Designing a minibinder for a bacteriocin immunity protein

A surface that mixes positive charge with exposed hydrocarbon poses a chemical problem: a partner must cover the nonpolar patches without leaving the charges stranded from water. This site, on a bacteriocin immunity protein from Lactiplantibacillus, combined helices rich in lysine and arginine with a short hydrophobic strand. All structures and binding effects described here were predicted by computation, and none was measured.

The target sequence was: MNKNDKTKRLMQQIDVAYNDPEVKQDAQVRADLLRYAMELDKNGNYLLIATKVNGMAMRVMRDHMHQPLQAINTLYTQTRPHLRILLGRGGS

The starting minibinder, of 85 residues, was: SILDAFIDVLAKFLDRRFPDKSLKIEIDIEDFEDVKSPEELIENIADVVAVQIVDKVNGDEDDEEKEEKYKKEILRLLRRYVRRQ

Predicted structure:
Amino acid sequence: MNKNDKTKRLMQQIDVAYNDPEVKQDAQVRADLLRYAMELDKNGNYLLIATKVNGMAMRVMRDHMHQPLQAINTLYTQTRPHLRILLGRGGS
Amino acid sequence: SILDAFIDVLAKFLDRRFPDKSLKIEIDIEDFEDVKSPEELIENIADVVAVQIVDKVNGDEDDEEKEEKYKKEILRLLRRYVRRQ
């Protein structure tokens, strides 16, 4: 899959989460998703934006442990590295 | 490969820089296998790793100042490695 296809897929993934009814009730999460979508559209930097989206999703999942936003859990899984290599102590 | 070498150098750097942290920095090898320019590879790796360091050390929100700080440290490290080859 080339970078244009990965960028389009990431944009679609952000858009799905942005329009989720439960996500719509969380102004901060929705604002973050819009900001990442705009930055992705402006610069096309798939790797940077996917990494930031994954980090945001992880933080939202932590903050919503008692009332999960399923669309954000999905976004976290979608943006996590698929053929991953661990660096640092956690990778030993 | 040059990617394998960078991974080794980065792993040692993370152990030295954050000795009291259990950091799990993840990269997707597929995103880097087709990059042929050493400078593009270095830039891309530094971007991804710097963001993850801030996420996992700070834990709160994007901190572009700290991202840029860590990115510069990683760029210096990897460029020095390439220079010595």
């Amino acid at each position: 899959m080339n970078k244009n296809d990965k960028t389009k897929r990431l944009m679609q993934q952000i858009d799905v989460a942005y329009n989720d009814p439960e996500v719509k009730q969380d102004a901060q999460v929705r604002a973050d998703l819009l900001r990442y979508a705009m930055e992705l559209d402006k610069n096309g930097n798939y790797l940077l934006i996917a990494t930031k989206v994954n980090g945001m999703a992880m933080r939202v999942m932590r903050d919503h442990m008692h009332q999960p936003l399923q669309a954000i859990n999905t976004l976290y899984t979608q943006t996590r590295p698929h053929l991953r290599i661990l660096l640092g102590r956690g990778g030993s | 490969s040059i990617l394998d070498a960078f991974i080794d150098v980065l792993a040692k750097f993370l152990d030295r820089r954050f000795p009291d942290k259990s950091l799990k920095i993840e990269i997707d090898i597929e995103d880097f296998e087709d990059v042929k320019s050493p400078e593009e590879l270095i830039e891309n790796i530094a971007d991804v790793v710097a963001v993850q360091i801030v996420d996992k050390v700070n834990g709160d929100e994007d901190d572009e100042e700290k991202e840029e700080k860590y990115k510069k440290e990683i760029l210096r490290l990897l460029r020095r490695y390439v220079r010595r080859q």

The binder paired its first strand with the target strand at Ile85 to Leu87, which its first helix also covered. Its second helix lay across target Leu47, Thr51 and Lys52. A script chose the mutations, applying each set to the best design so far, called the working design.

The first design changed binder glutamate 61, a loop residue that grazed target Arg59, to proline. Predicted binding was essentially unchanged, and the mutation was not kept. Proline rested against Arg59, apparently to little benefit.

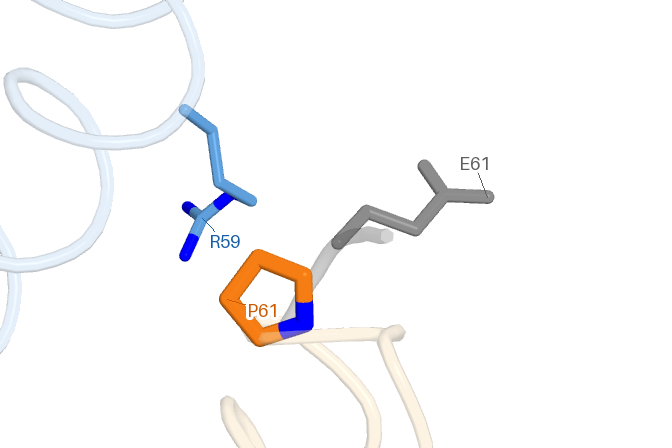
Glutamate 61 to proline beside target Arg59, with the old side chain gray, the new one orange and target residues blue. Dashes in these pictures mark polar contacts in a single prediction; some don't hold up in repeat predictions, and the text doesn't count them.

Three binder loop mutations came together next: lysine 24 to arginine, aspartate 28 to serine and aspartate 60 to tryptophan. Lys24 had brushed target Leu87, Asp28 had touched target Pro81 and Leu83 and hydrogen-bonded to the His82 backbone, and the Asp60 backbone had bonded to target Arg59. The combination ranked better and became the working design. Trp60 spread over target Gly55, Met58, Arg59 and Arg62, while Ser28 kept the Pro81 and His82 contacts. Arg24 approached the like charge of target Arg80, and binder Asp55 lost its salt bridge to Arg59. The indole's broad coverage may have outweighed these costs, although no mutation was isolated.

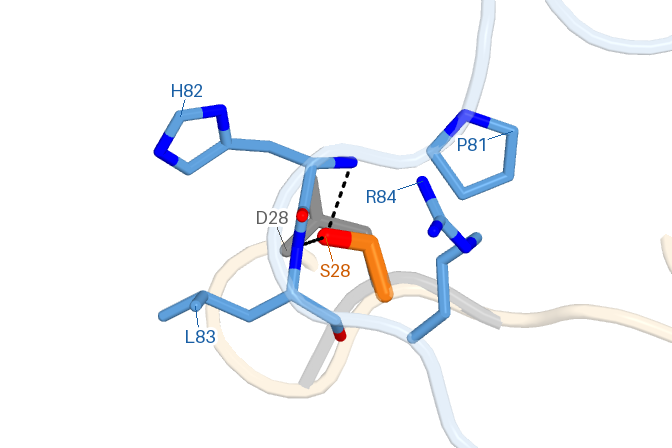
Aspartate 28 to serine, with target Pro81, His82, Leu83 and Arg84.

In the binder's second helix, aspartate 55, now only skimming target Gly55, was changed to tyrosine. Predicted binding was stronger, and the mutation was carried forward. The ring settled onto Gly55, although binder Ile7 and Leu10 lost contact with the target strand. Glycine leaves a helix surface exposed, which probably suited a flat aromatic ring.

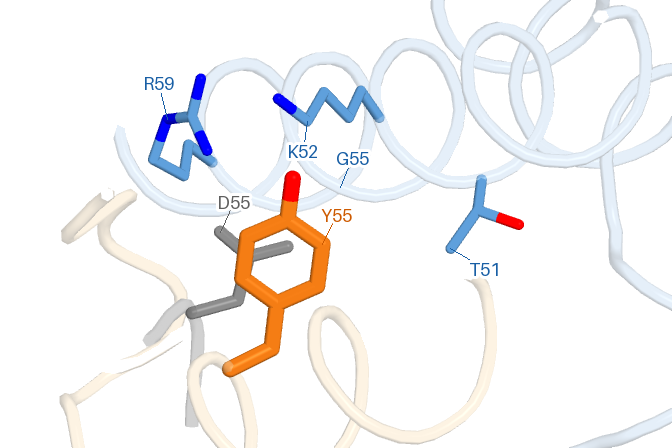
Aspartate 55 to tyrosine, with target Thr51, Lys52, Gly55 and Arg59.

Binder tryptophan 60, which lay on target Gly55 and Met58 and bonded through its backbone to Arg59, was then mutated to threonine. This design ranked far worse and was discarded. Threonine made no lasting contact, and neighboring Gly59 lost its backbone bond to target Arg62. A large side chain seemed necessary to hold this loop against the target.

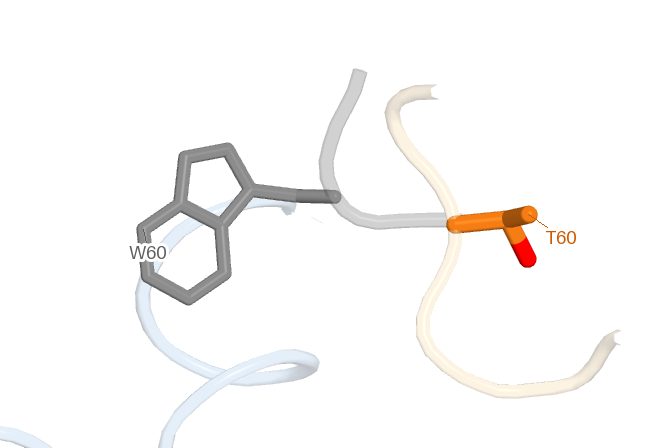
Tryptophan 60 to threonine, with the old binder laid onto the new pose and no target residue near enough to draw.

Glutamate 67 to valine altered a residue in the binder's third helix that formed a salt bridge with target Lys52. The change was expected to hurt and was dropped. Valine had no stable partner, and binder Trp60 also lost contacts, suggesting that the ion pair helped secure this region.

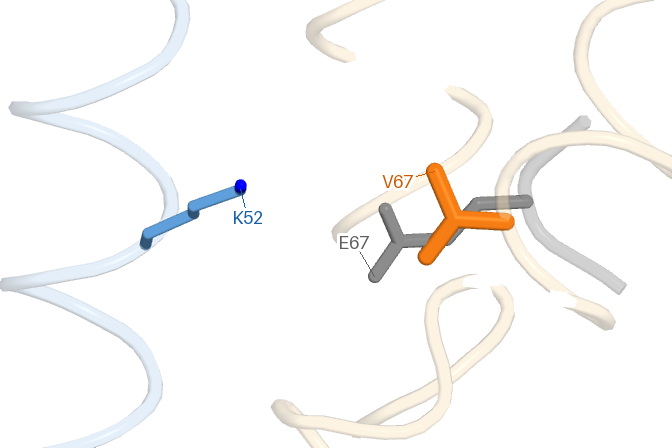
Glutamate 67 to valine, with target Lys52.

On the binder strand, isoleucine 27, then resting on target Leu83, became leucine. The ranking barely moved, so isoleucine stayed. Leucine made the same contact, as might be expected of an isomer.

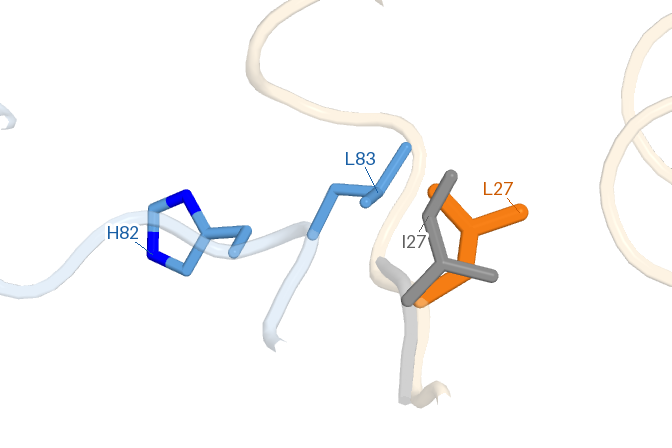
Isoleucine 27 to leucine, with target His82 and Leu83.

Just beyond that strand, binder isoleucine 29, by now without a persistent target contact, was changed to proline. The result outperformed the working design in silico and replaced it. Pro29 sat against target Ile85, and binder Ile7 and Leu10 regained the target strand, though the contacts of binder Asn44 with target Leu47 and Trp60 with target Gly55 lapsed. Proline's restricted backbone may have steadied the loop in a favorable shape.

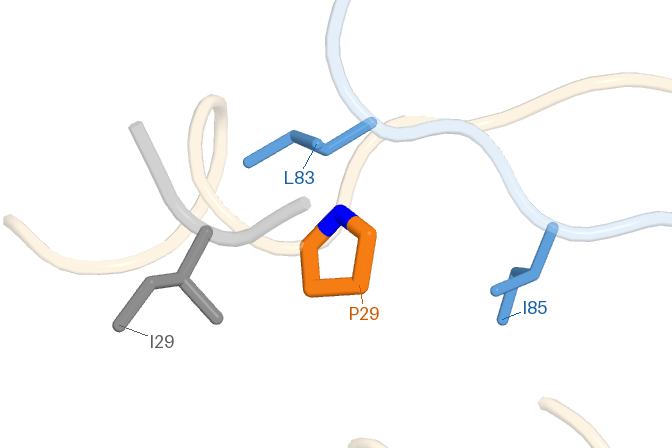
Isoleucine 29 to proline, with target Leu83 and Ile85.

Glutamate 68 to glutamine concerned a position in the binder's third helix with no regular target partner. Predicted binding stayed level, and the mutation was set aside. Glutamine found no partner either, so this charge appeared dispensable.

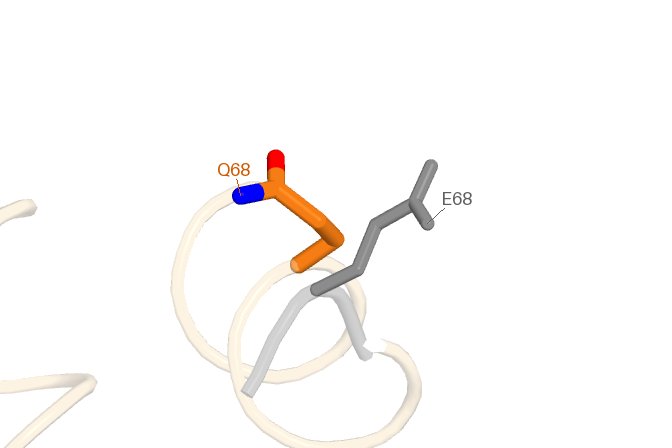
Glutamate 68 to glutamine, with no target residue near enough to draw.

Binder glutamate 30, in a loop lightly touching target His82 and Leu83, was mutated to alanine. The design underperformed in silico and was not retained. Alanine only grazed target Lys6, and the pose shifted: binder Ser22 and Leu23 engaged the target strand region while Ile7 and Leu10 left it. Glutamate's faint contacts did not explain this rearrangement.

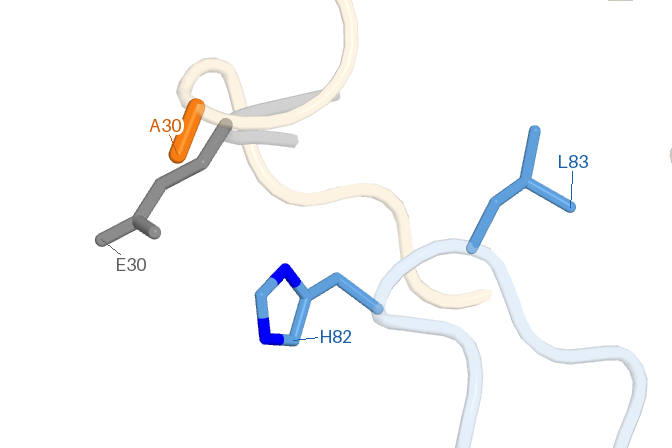
Glutamate 30 to alanine, with target His82 and Leu83.

In the binder's first helix, isoleucine 7, which covered target Ile85 and Leu87, became leucine. The two designs ranked about equally, and isoleucine remained. Leucine reached only Leu87, but either aliphatic shape seemed adequate.

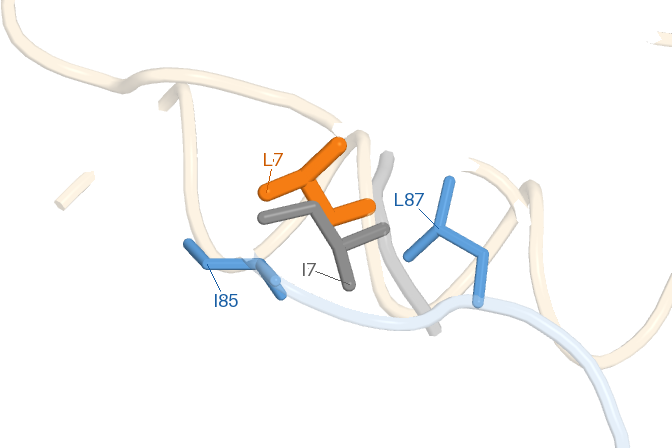
Isoleucine 7 to leucine, with target Ile85 and Leu87.

Glutamate 43 to serine changed a residue in the binder's second helix that had no sustained target contact. No appreciable effect was predicted, and the working design stood. Serine likewise stayed clear of the target, which probably explained the tolerance.

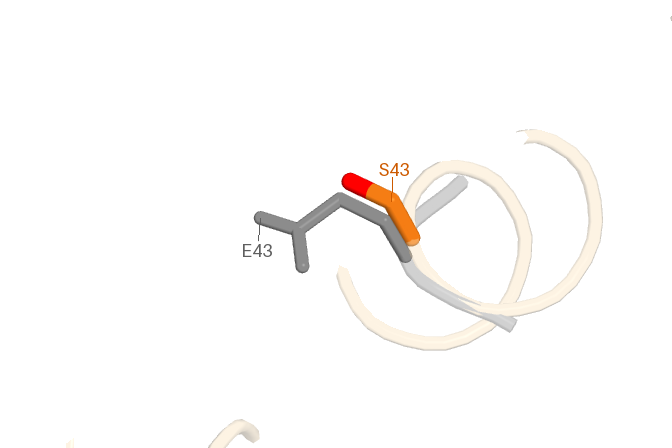
Glutamate 43 to serine, with no target residue near enough to draw.

Binder glutamate 26 was then changed to isoleucine. From the strand, it had formed salt bridges with target Arg80 and Arg84 and leaned on Arg84 and Leu86. Predicted binding was weaker, so glutamate was kept. Isoleucine touched Leu86 and made a backbone bond with Arg84, but the pose moved, displacing binder Ile7 and Leu10. Hydrophobic contact apparently could not replace charge pairing.

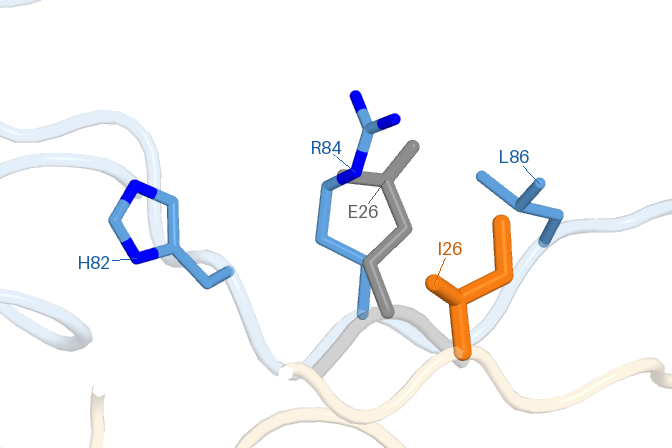
Glutamate 26 to isoleucine, with the old binder laid onto the new pose and target His82, Arg84 and Leu86 drawn.

Binder glutamate 67, still paired with target Lys52, was next mutated to lysine. This ranked worse and was rejected. Lys67 made no firm contact, and binder Glu64 took over the salt bridge. Together with the valine result, this suggested a need for negative charge at position 67 itself.

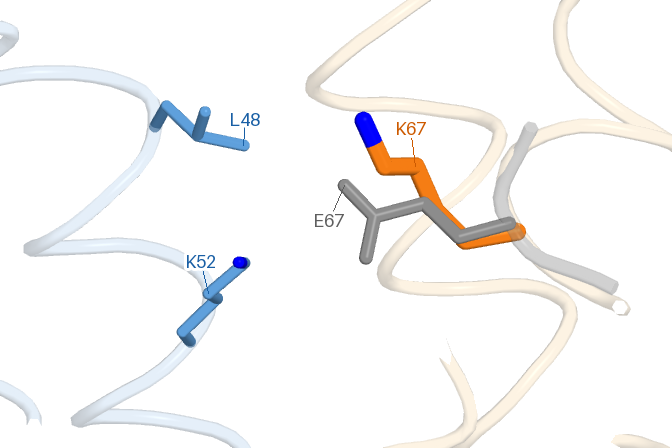
Glutamate 67 to lysine, with target Leu48 and Lys52.

Another design combined binder isoleucine 7 to leucine, tyrosine 55 to aspartate and lysine 66 to alanine. Ile7 had covered target Ile85 and Leu87, and Lys66, in the third helix, had no steady partner. Tyr55 had lain on target Lys52 and Gly55, hydrogen-bonding to Tyr36 and the Lys52 backbone. Predicted binding was far weaker, and none of the mutations was kept. Leu7 preserved both contacts and Ala66 made none, but Asp55 scarcely reached Gly55. Losing tyrosine was the likeliest cause, given the earlier single mutations at positions 7 and 55, though Ala66 was never tested alone.

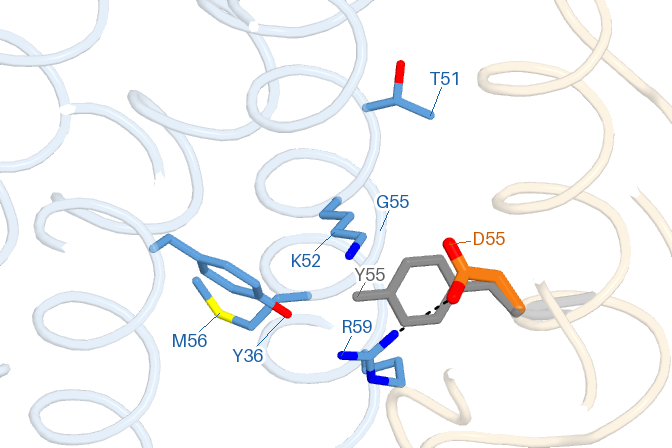
Tyrosine 55 to aspartate, with target Tyr36, Thr51, Lys52, Gly55, Met56 and Arg59.

Serine 28 to methionine affected the binder loop residue that touched target Pro81 and bonded to the His82 backbone. The mutation was expected to hurt, and serine stayed. Methionine lay against His82 with a backbone-to-backbone bond, but left Pro81, and the pose slid, drawing binder Ile7 and Leu10 off the target strand. A short polar residue probably fitted this turn better.

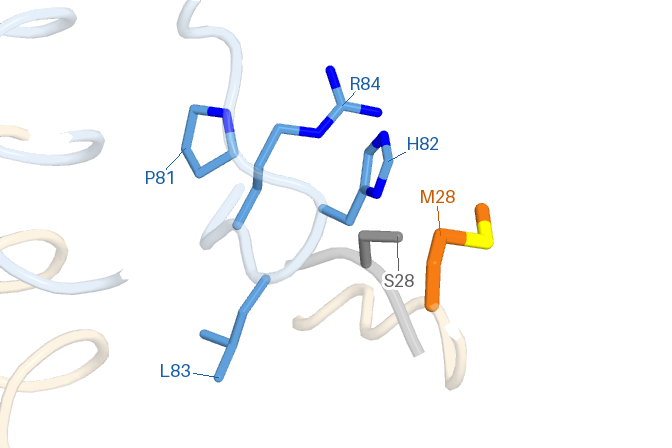
Serine 28 to methionine, with target Pro81, His82, Leu83 and Arg84.

Binder aspartate 20 to glycine and glutamate 61 to proline, both in loops, were combined with leucine 75 to methionine in the third helix. Only Glu61 had touched the target, faintly, at Arg59 and Arg62. The set underperformed in silico and was abandoned. None of the new residues held a contact, while binder Glu26, Ser28 and Tyr55 lost polar interactions. The effect was presumably indirect and could not be assigned to one mutation.

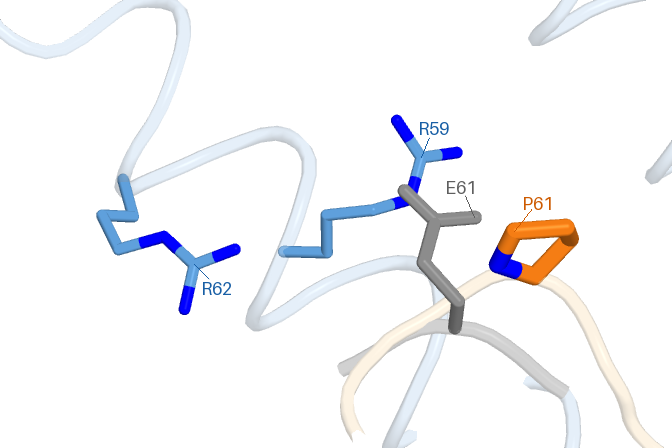
Glutamate 61 to proline, with target Arg59 and Arg62.

The best design overall carried Arg24, Ser28, Pro29, Tyr55 and Trp60. It ranked far better than the start, with a confidently predicted interface.

Its sequence was: SILDAFIDVLAKFLDRRFPDKSLRIEISPEDFEDVKSPEELIENIADVVAVQIVYKVNGWEDDEEKEEKYKKEILRLLRRYVRRQ

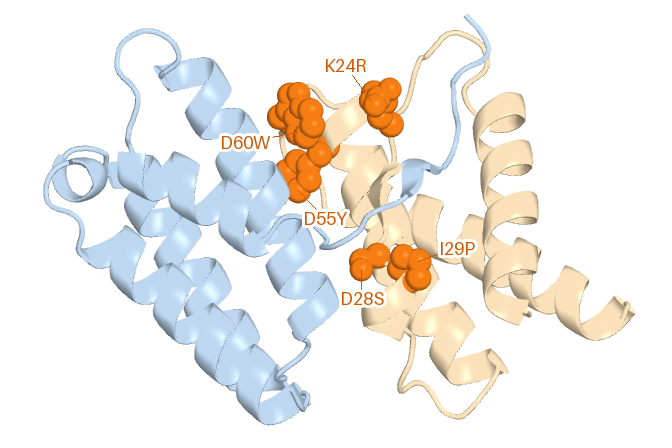
The final complex, with the target pale blue, the binder pale orange and side chains differing from the start as orange spheres.

The predictions favored a binder that paired backbones with the target strand and covered target Ile85 and Leu87 with aliphatic residues at positions 7, 10, 14, 25 and 27. They favored aromatic rings on the target helix, with Tyr55 over target Lys52 and Gly55 and Trp60 over target Met58 and Arg59. Acidic residues were preferred at binder position 26, facing target Arg80 and Arg84, and at 67, facing target Lys52. The loop after the binder strand did best with a small polar residue at 28, proline at 29 and glutamate at 30. The changes to avoid, in these models, were shrinking either aromatic residue, removing those acids and lengthening the side chain at position 28.